Target, an SCP2 domain-containing protein from Actinomycetota: MTHRFLSDEWIDAVLSLQEEYRDLVTPTEHSITMNQLIEDTPFGDEPVRMHLDSRSGLTRFGKGHLPEADVTITTDYETAMALFVEGDPQAAMQAFMSGRIAVEGDIAKMMAMQIANAEPTEIQQEVARRLREMTEL

Starting nanobody: QVQLQESGGGLVQAGGSLRLSCKASGITEIIEVNTWYRQAPGKERELVALIIRGGLTFTVDSVKGRFTISRDNVQNTVYLEMNNLKPEDTAVYYCNAMTFETGERYWGQGTQVTVSS

Folding the sequences together gives this model.
Amino acid sequence: MTHRFLSDEWIDAVLSLQEEYRDLVTPTEHSITMNQLIEDTPFGDEPVRMHLDSRSGLTRFGKGHLPEADVTITTDYETAMALFVEGDPQAAMQAFMSGRIAVEGDIAKMMAMQIANAEPTEIQQEVARRLREMTEL
Amino acid sequence: QVQLQESGGGLVQAGGSLRLSCKASGITEIIEVNTWYRQAPGKERELVALIIRGGLTFTVDSVKGRFTISRDNVQNTVYLEMNNLKPEDTAVYYCNAMTFETGERYWGQGTQVTVSS
């Protein structure tokens, strides 16, 4: 079953997927909190707010913004879909460096995490594949 | 503000080597990330390599093992050493800097690299 990127159904499916692989994913050494603001979505005039938190050693997405985060990114729906769905670390790096993603905060922390993610494990590749399969194109 | 100037491009035979330089001037902010991009005719600009403050580097798969990014903090110069060049490496190469305090991104004007077969 597929869902539109960032629909409520898609978000719930992603959260379930990350719990499925919770014990199989190698912990990251790059502790970061990141708020994400996604504009120009097809769901209305209001931007979508998400966050990422890897302080536990596991990278976890969640709904809404954290009260404080190391970094905040702002991007559009199309760019966010390429980053979250394609899972291509080289494309993500290019989007950050070319200015398609506005970044405020601790850029060094964000970049260190991105560099670490550029060589995904087999489990991370499997999770990325499952994410693409569940996303309506 | 930060100004970037690329140099070291040129015409080279396949299998040859070049070293590109990106000299930074007007530095009033800490540079967090230095990046090399390239753009071939009719294609979008693509990432090649980057180095963050502290020395950690990233290089895209298509040039990994052939290209090396490095930085000389005394000279404020970032290098891209390109070895075993192939015709598909032909492009205009651009350097970029991203600063910490303002989050600004600065671009050089580009240097042409042409690799003949």

The site lay mostly on the target's helices, at Q90, M93, Q94, M97, I107, A108, M111, A112 and I115, and also took in strand residue V103 and loop residues G105 and D106. Residues are numbered sequentially along each chain, without an antibody numbering scheme.

All structures and outcomes here come from computed predictions of the interface, not from measurements. Each step made one or more substitutions in the nanobody and was compared with the parent, the best design up to that point. The first parent was the starting nanobody, which could not be placed on the target with confidence.

## Step 1: F58W

F58W, in CDR2, was predicted to boost binding greatly. The nanobody now took up a defined pose, with W58 lying against the target's Q90, M93 and I115. Tryptophan's larger ring system probably covered this mostly nonpolar helical surface better than phenylalanine could, although the starting design offered no reliable contacts for comparison. This variant became the parent.

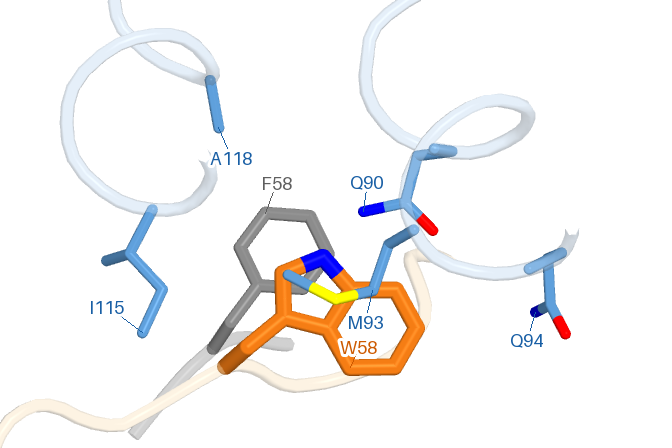
F58W, with the old side chain in gray, the new one in orange, and target residues Q90, M93, Q94, I115 and A118 in blue. Throughout, dashed lines are the polar contacts of just the one model drawn; the description keeps to bonds found in a majority of the models.

## Step 2: V33L

With V33L, in CDR1, the modelled interaction got weaker. V33 had only grazed the target's M97, I107 and M111, whereas the longer leucine packed against M97. Firmer contact with a methionine would ordinarily look favorable, so the contacts did not explain the loss. Valine stayed.

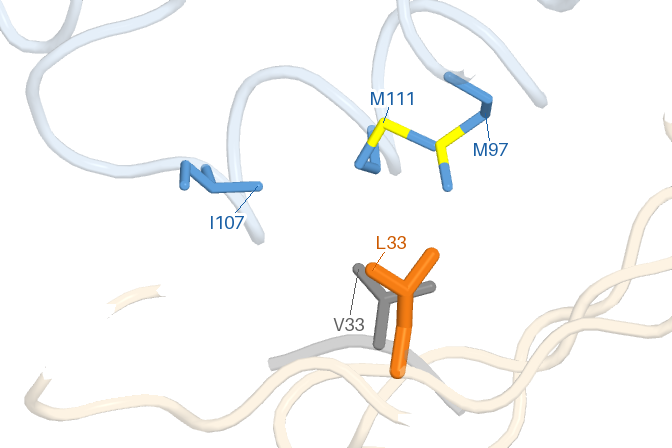
V33L beside target residues M97, I107 and M111.

## Step 3: T57L + G103F

T57L + G103F gave a far poorer predicted binder, with no reliable pose. In the parent, T57 in CDR2 had brushed the target's I115, and G103 in CDR3 had made no lasting contact. Leucine may have disturbed the backbone next to W58, or phenylalanine may have denied CDR3 a conformation that needed glycine. The two effects could not be separated, and both substitutions were dropped.

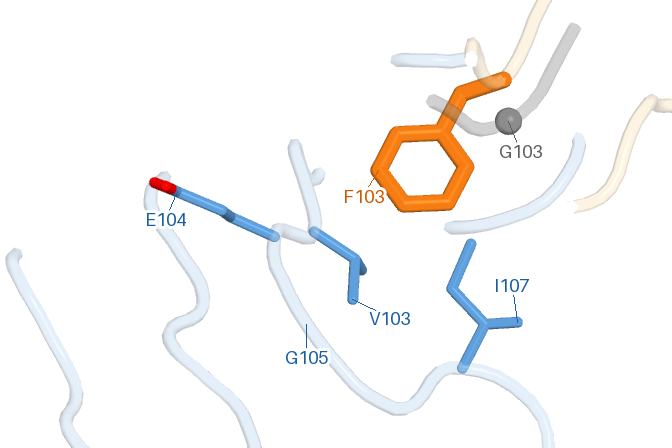
G103F in the nanobody, near target residues V103, E104, G105 and I107.

## Step 4: R53S

R53S, in CDR2, was predicted to be beneficial. The arginine had made only glancing contact with the target's D106 and A108, and the serine had no steady partner. Removing a long, flexible side chain that contributed little may have let the surrounding surface settle. No new favorable contact accounted for the gain, and the nanobody's D61 even came close to the like-charged D88 of the target. S53 joined W58 in the parent.

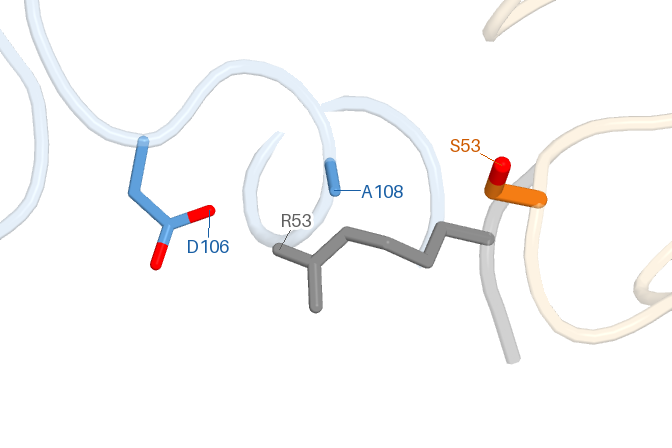
R53S with target residues D106 and A108.

## Step 5: L50I

Predicted binding was sharply reduced by L50I, in CDR2. L50 had nestled against the target's M93, M97 and M111, and with isoleucine the complex could no longer be modelled confidently. The two side chains are equal in size and similarly hydrophobic, but isoleucine branches nearer the backbone, which suggested that this methionine cluster was selective for shape. Leucine was retained.

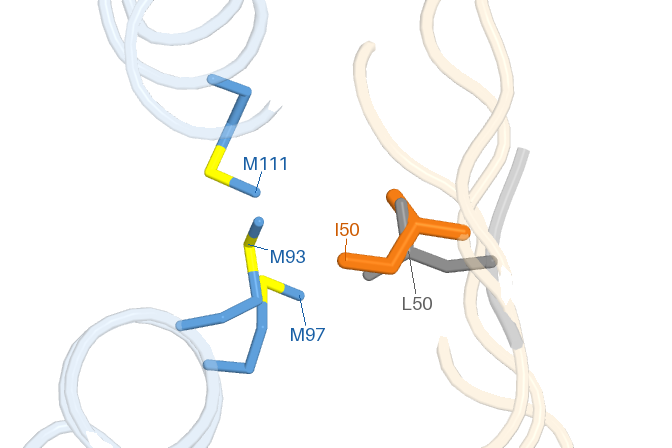
L50I among target residues M93, M97 and M111.

## Step 6: L56M

L56M, also in CDR2, was predicted to diminish binding. Leucine had rested on the target's A112, and methionine kept that contact while reaching H30 and I115 as well. Elsewhere, however, the nanobody's V33, W58 and M98 lost their packing on the target's M111, Q94 and F96, respectively. The extra reach seemed to come at the expense of the wider fit, and the parent was kept.

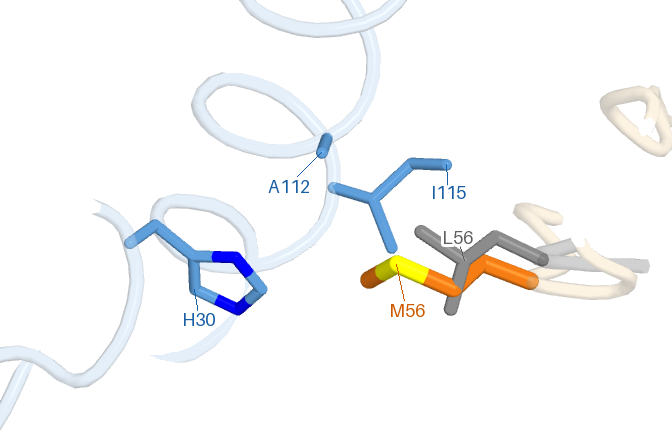
L56M with target residues H30, A112 and I115.

## Step 7: V33I

The V33I variant was a poorer predicted binder. In this parent V33 packed on the target's M111; isoleucine added M97, and the neighboring E32 gained a hydrogen bond to the backbone of target A108. Against that, the nanobody lost the packing of W58 on Q94 and of M98 on F96, along with the backbone hydrogen bond from T59 to Q90. The added bulk may have nudged the nanobody away from those target residues. V33 remained.

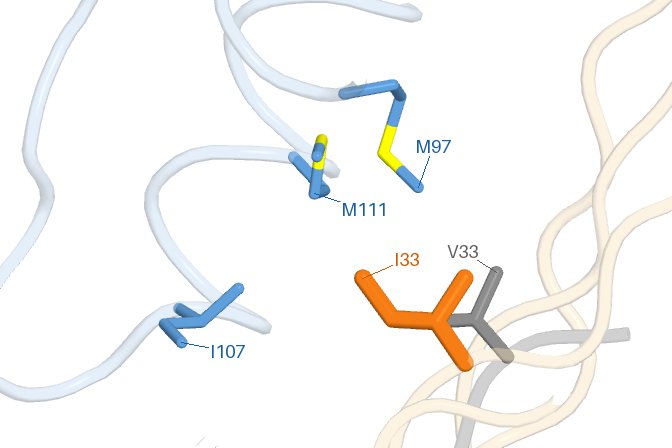
V33I next to target residues M97, I107 and M111.

## Step 8: L50Y

L50Y was predicted to be strongly deleterious. Leucine's packing on the target's M93, M97 and M111 gave way to a complex with no dependable pose. A rigid ring with a polar hydroxyl was probably hard to accommodate among the methionines. Together with L50I, this pointed to a space closely matched to leucine, which stayed in the parent.

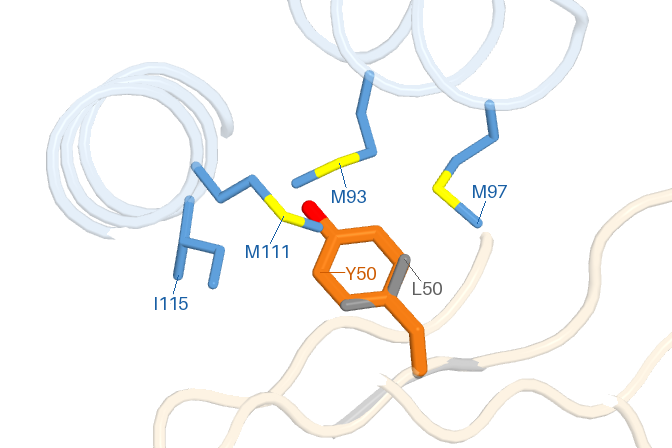
L50Y, with the variant laid onto the earlier design's pose, beside target residues M93, M97, M111 and I115.

## Step 9: I52Y

The modelled interaction became much weaker with I52Y, in CDR2. Isoleucine had packed on the target's M111, and tyrosine touched both M111 and I115. In the nanobody's framework, Y37 gained a hydrogen bond to the backbone of target M97, while L47 packed on M93 and made a backbone hydrogen bond to Q94. D61 also moved away from target D88.

The only favorable contact lost was that of the nanobody's L56 with A112. The ring may have crowded CDR2 against the helix, but these largely attractive changes did not account for so large a drop. The substitution was discarded.

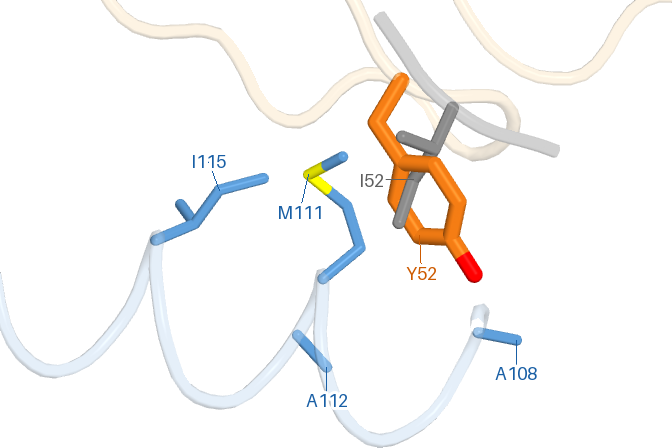
I52Y with target residues A108, M111, A112 and I115.

## Step 10: E32D + M98R

Predicted binding was improved by E32D + M98R. In CDR3, M98 had packed on the target's F96, whereas R98 hydrogen-bonded to the backbone of G105 and lay against I107. Arginine suits such a spot, since its nonpolar stem can pack while its tip donates hydrogen bonds to a loop carbonyl. In CDR1, E32 had lacked a steady partner, and D32 sat near the target's D106, a nominally repulsive pairing.

The Y37 and L47 contacts seen in step 9 appeared again, while V33 and L50 lost their packing on target M111, and W58 lost its packing on Q94. Neither substitution was tested alone, so the gain belonged to the pair, and both were carried forward.

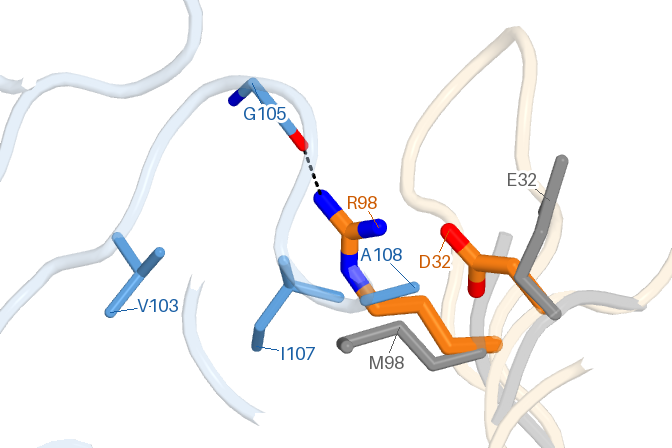
E32D + M98R, with the old binder laid onto the new pose, near target residues V103, G105, I107 and A108.

## Step 11: V33L

On the new parent, V33L was predicted to be roughly neutral. Valine lightly touched the target's M97, I107 and A108, and leucine packed on M97 and I107. Since the same substitution had been unfavorable in step 2, the room available here probably depended on the pose and the surrounding residues. Extra bulk still brought no advantage, and the parent stood.

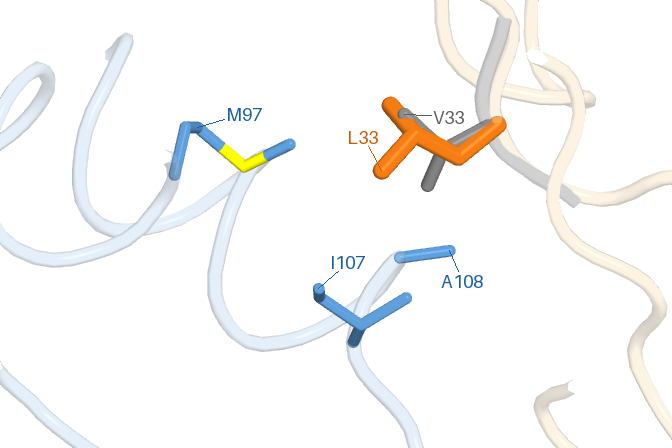
V33L with target residues M97, I107 and A108.

## Step 12: L56S

L56S made the nanobody a poorer predicted binder. Leucine's contact with the target's A112 was replaced by a serine contact with I115. A small polar side chain presumably covered this nonpolar stretch of helix less well, and L56 was kept.

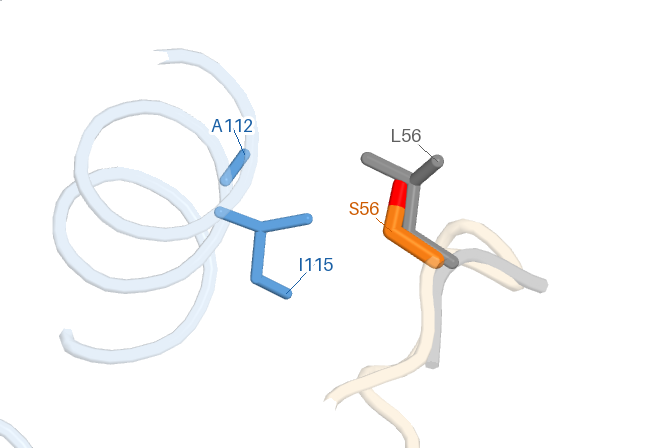
L56S beside target residues A112 and I115.

## Step 13: L56F

L56F was predicted to diminish binding severely. Where leucine had sat on the target's A112, phenylalanine left the nanobody without a credible pose. With methionine and serine also unfavorable, position 56 appeared to need leucine's particular size and shape as well as its hydrophobicity. The parent did not change.

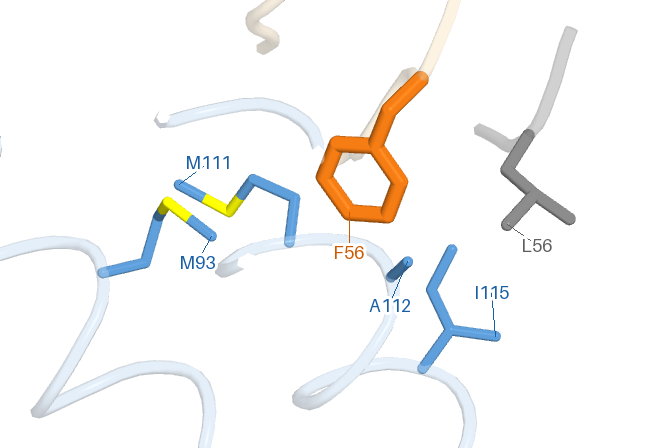
L56F with target residues M93, M111, A112 and I115.

## Step 14: D32Q

D32Q weakened the modelled interaction. Glutamine removed the like-charge pairing with the target's D106 and packed on I107, and the nanobody's R98 gained a hydrogen bond to the backbone of target V103. All of this looked helpful, so the reason for the decline was not visible in the contacts. D32 was retained.

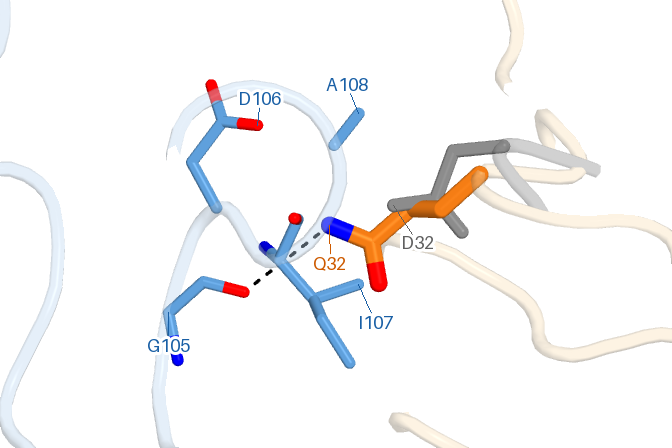
D32Q near target residues G105, D106, I107 and A108.

## Step 15: L56S + T99N

L56S + T99N was predicted to be deleterious, and the pose shifted. Serine gave up leucine's packing on the target's A112 and only skimmed A108, while position 99 in CDR3 made no stable contact as either threonine or asparagine. The nanobody's L50 and F100 gained packing on target M111, but the Y37 and L47 contacts with M97, M93 and Q94 disappeared. L56S had already been unfavorable alone, and T99N did not rescue it. Neither was kept.

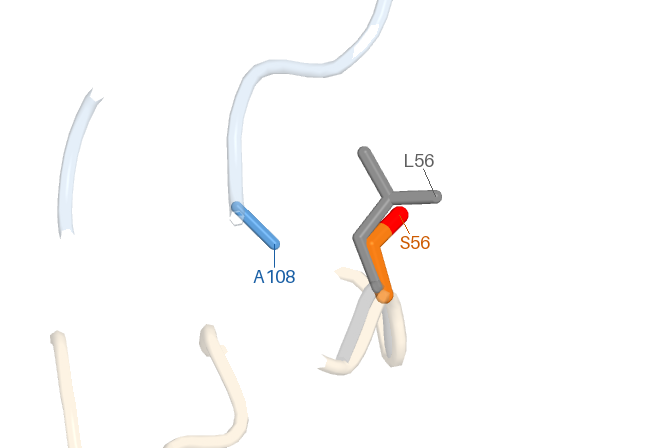
L56S, with the old binder laid onto the new pose, beside target residue A108.

## The resulting design

The best design came from step 10 and carried E32D + R53S + F58W + M98R. It was a far better predicted binder than the starting nanobody, although its interface was modelled with only moderate confidence.

Its sequence: QVQLQESGGGLVQAGGSLRLSCKASGITEIIDVNTWYRQAPGKERELVALIISGGLTWTVDSVKGRFTISRDNVQNTVYLEMNNLKPEDTAVYYCNARTFETGERYWGQGTQVTVSS

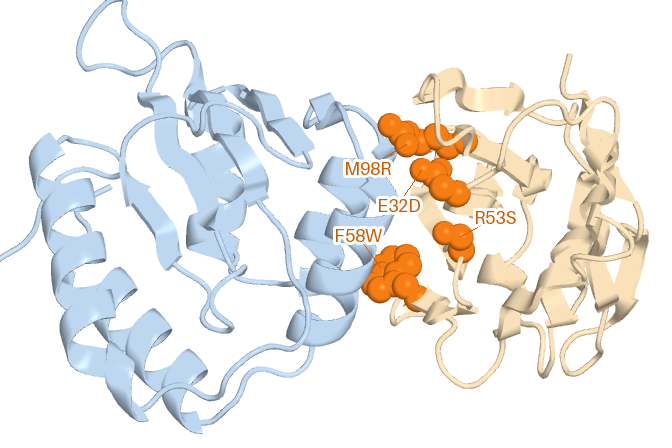
The whole final complex, with the target in pale blue, the nanobody in pale orange, and the side chains that differ from the start as orange spheres.

## What the predictions favored

The predictions favored a closely fitted hydrophobic CDR2 face on the target's helices. Position 58 was best as tryptophan, spanning target Q90, M93 and I115. Position 50 called for leucine against M93 and M97, with framework L47 packing on the same methionines. Isoleucine at 52 covered target A108, M111 and A112, and leucine at 56 rested on A112.

Hydrogen bonds bordered this core. The nanobody's T59 and D61 engaged target Q90, the L47 backbone bonded to Q94, and Y37 and R105 reached the backbone of M97; none of these positions was varied. Arginine at 98, bonded to the target's G105 backbone and packed on I107, was favored in combination with aspartate at 32. At 53, a small serine was preferred to arginine.

The changes to avoid were aromatic rings at nanobody positions 50, 52 and 56, isoleucine at 50, methionine or serine at 56, and the T57L + G103F pair. Enlarging V33 never helped, nor did relieving the apparent charge conflict at D32 with glutamine. Added contacts often accompanied weaker predicted binding, so the fit of the whole face was a better guide than the reach of any single side chain.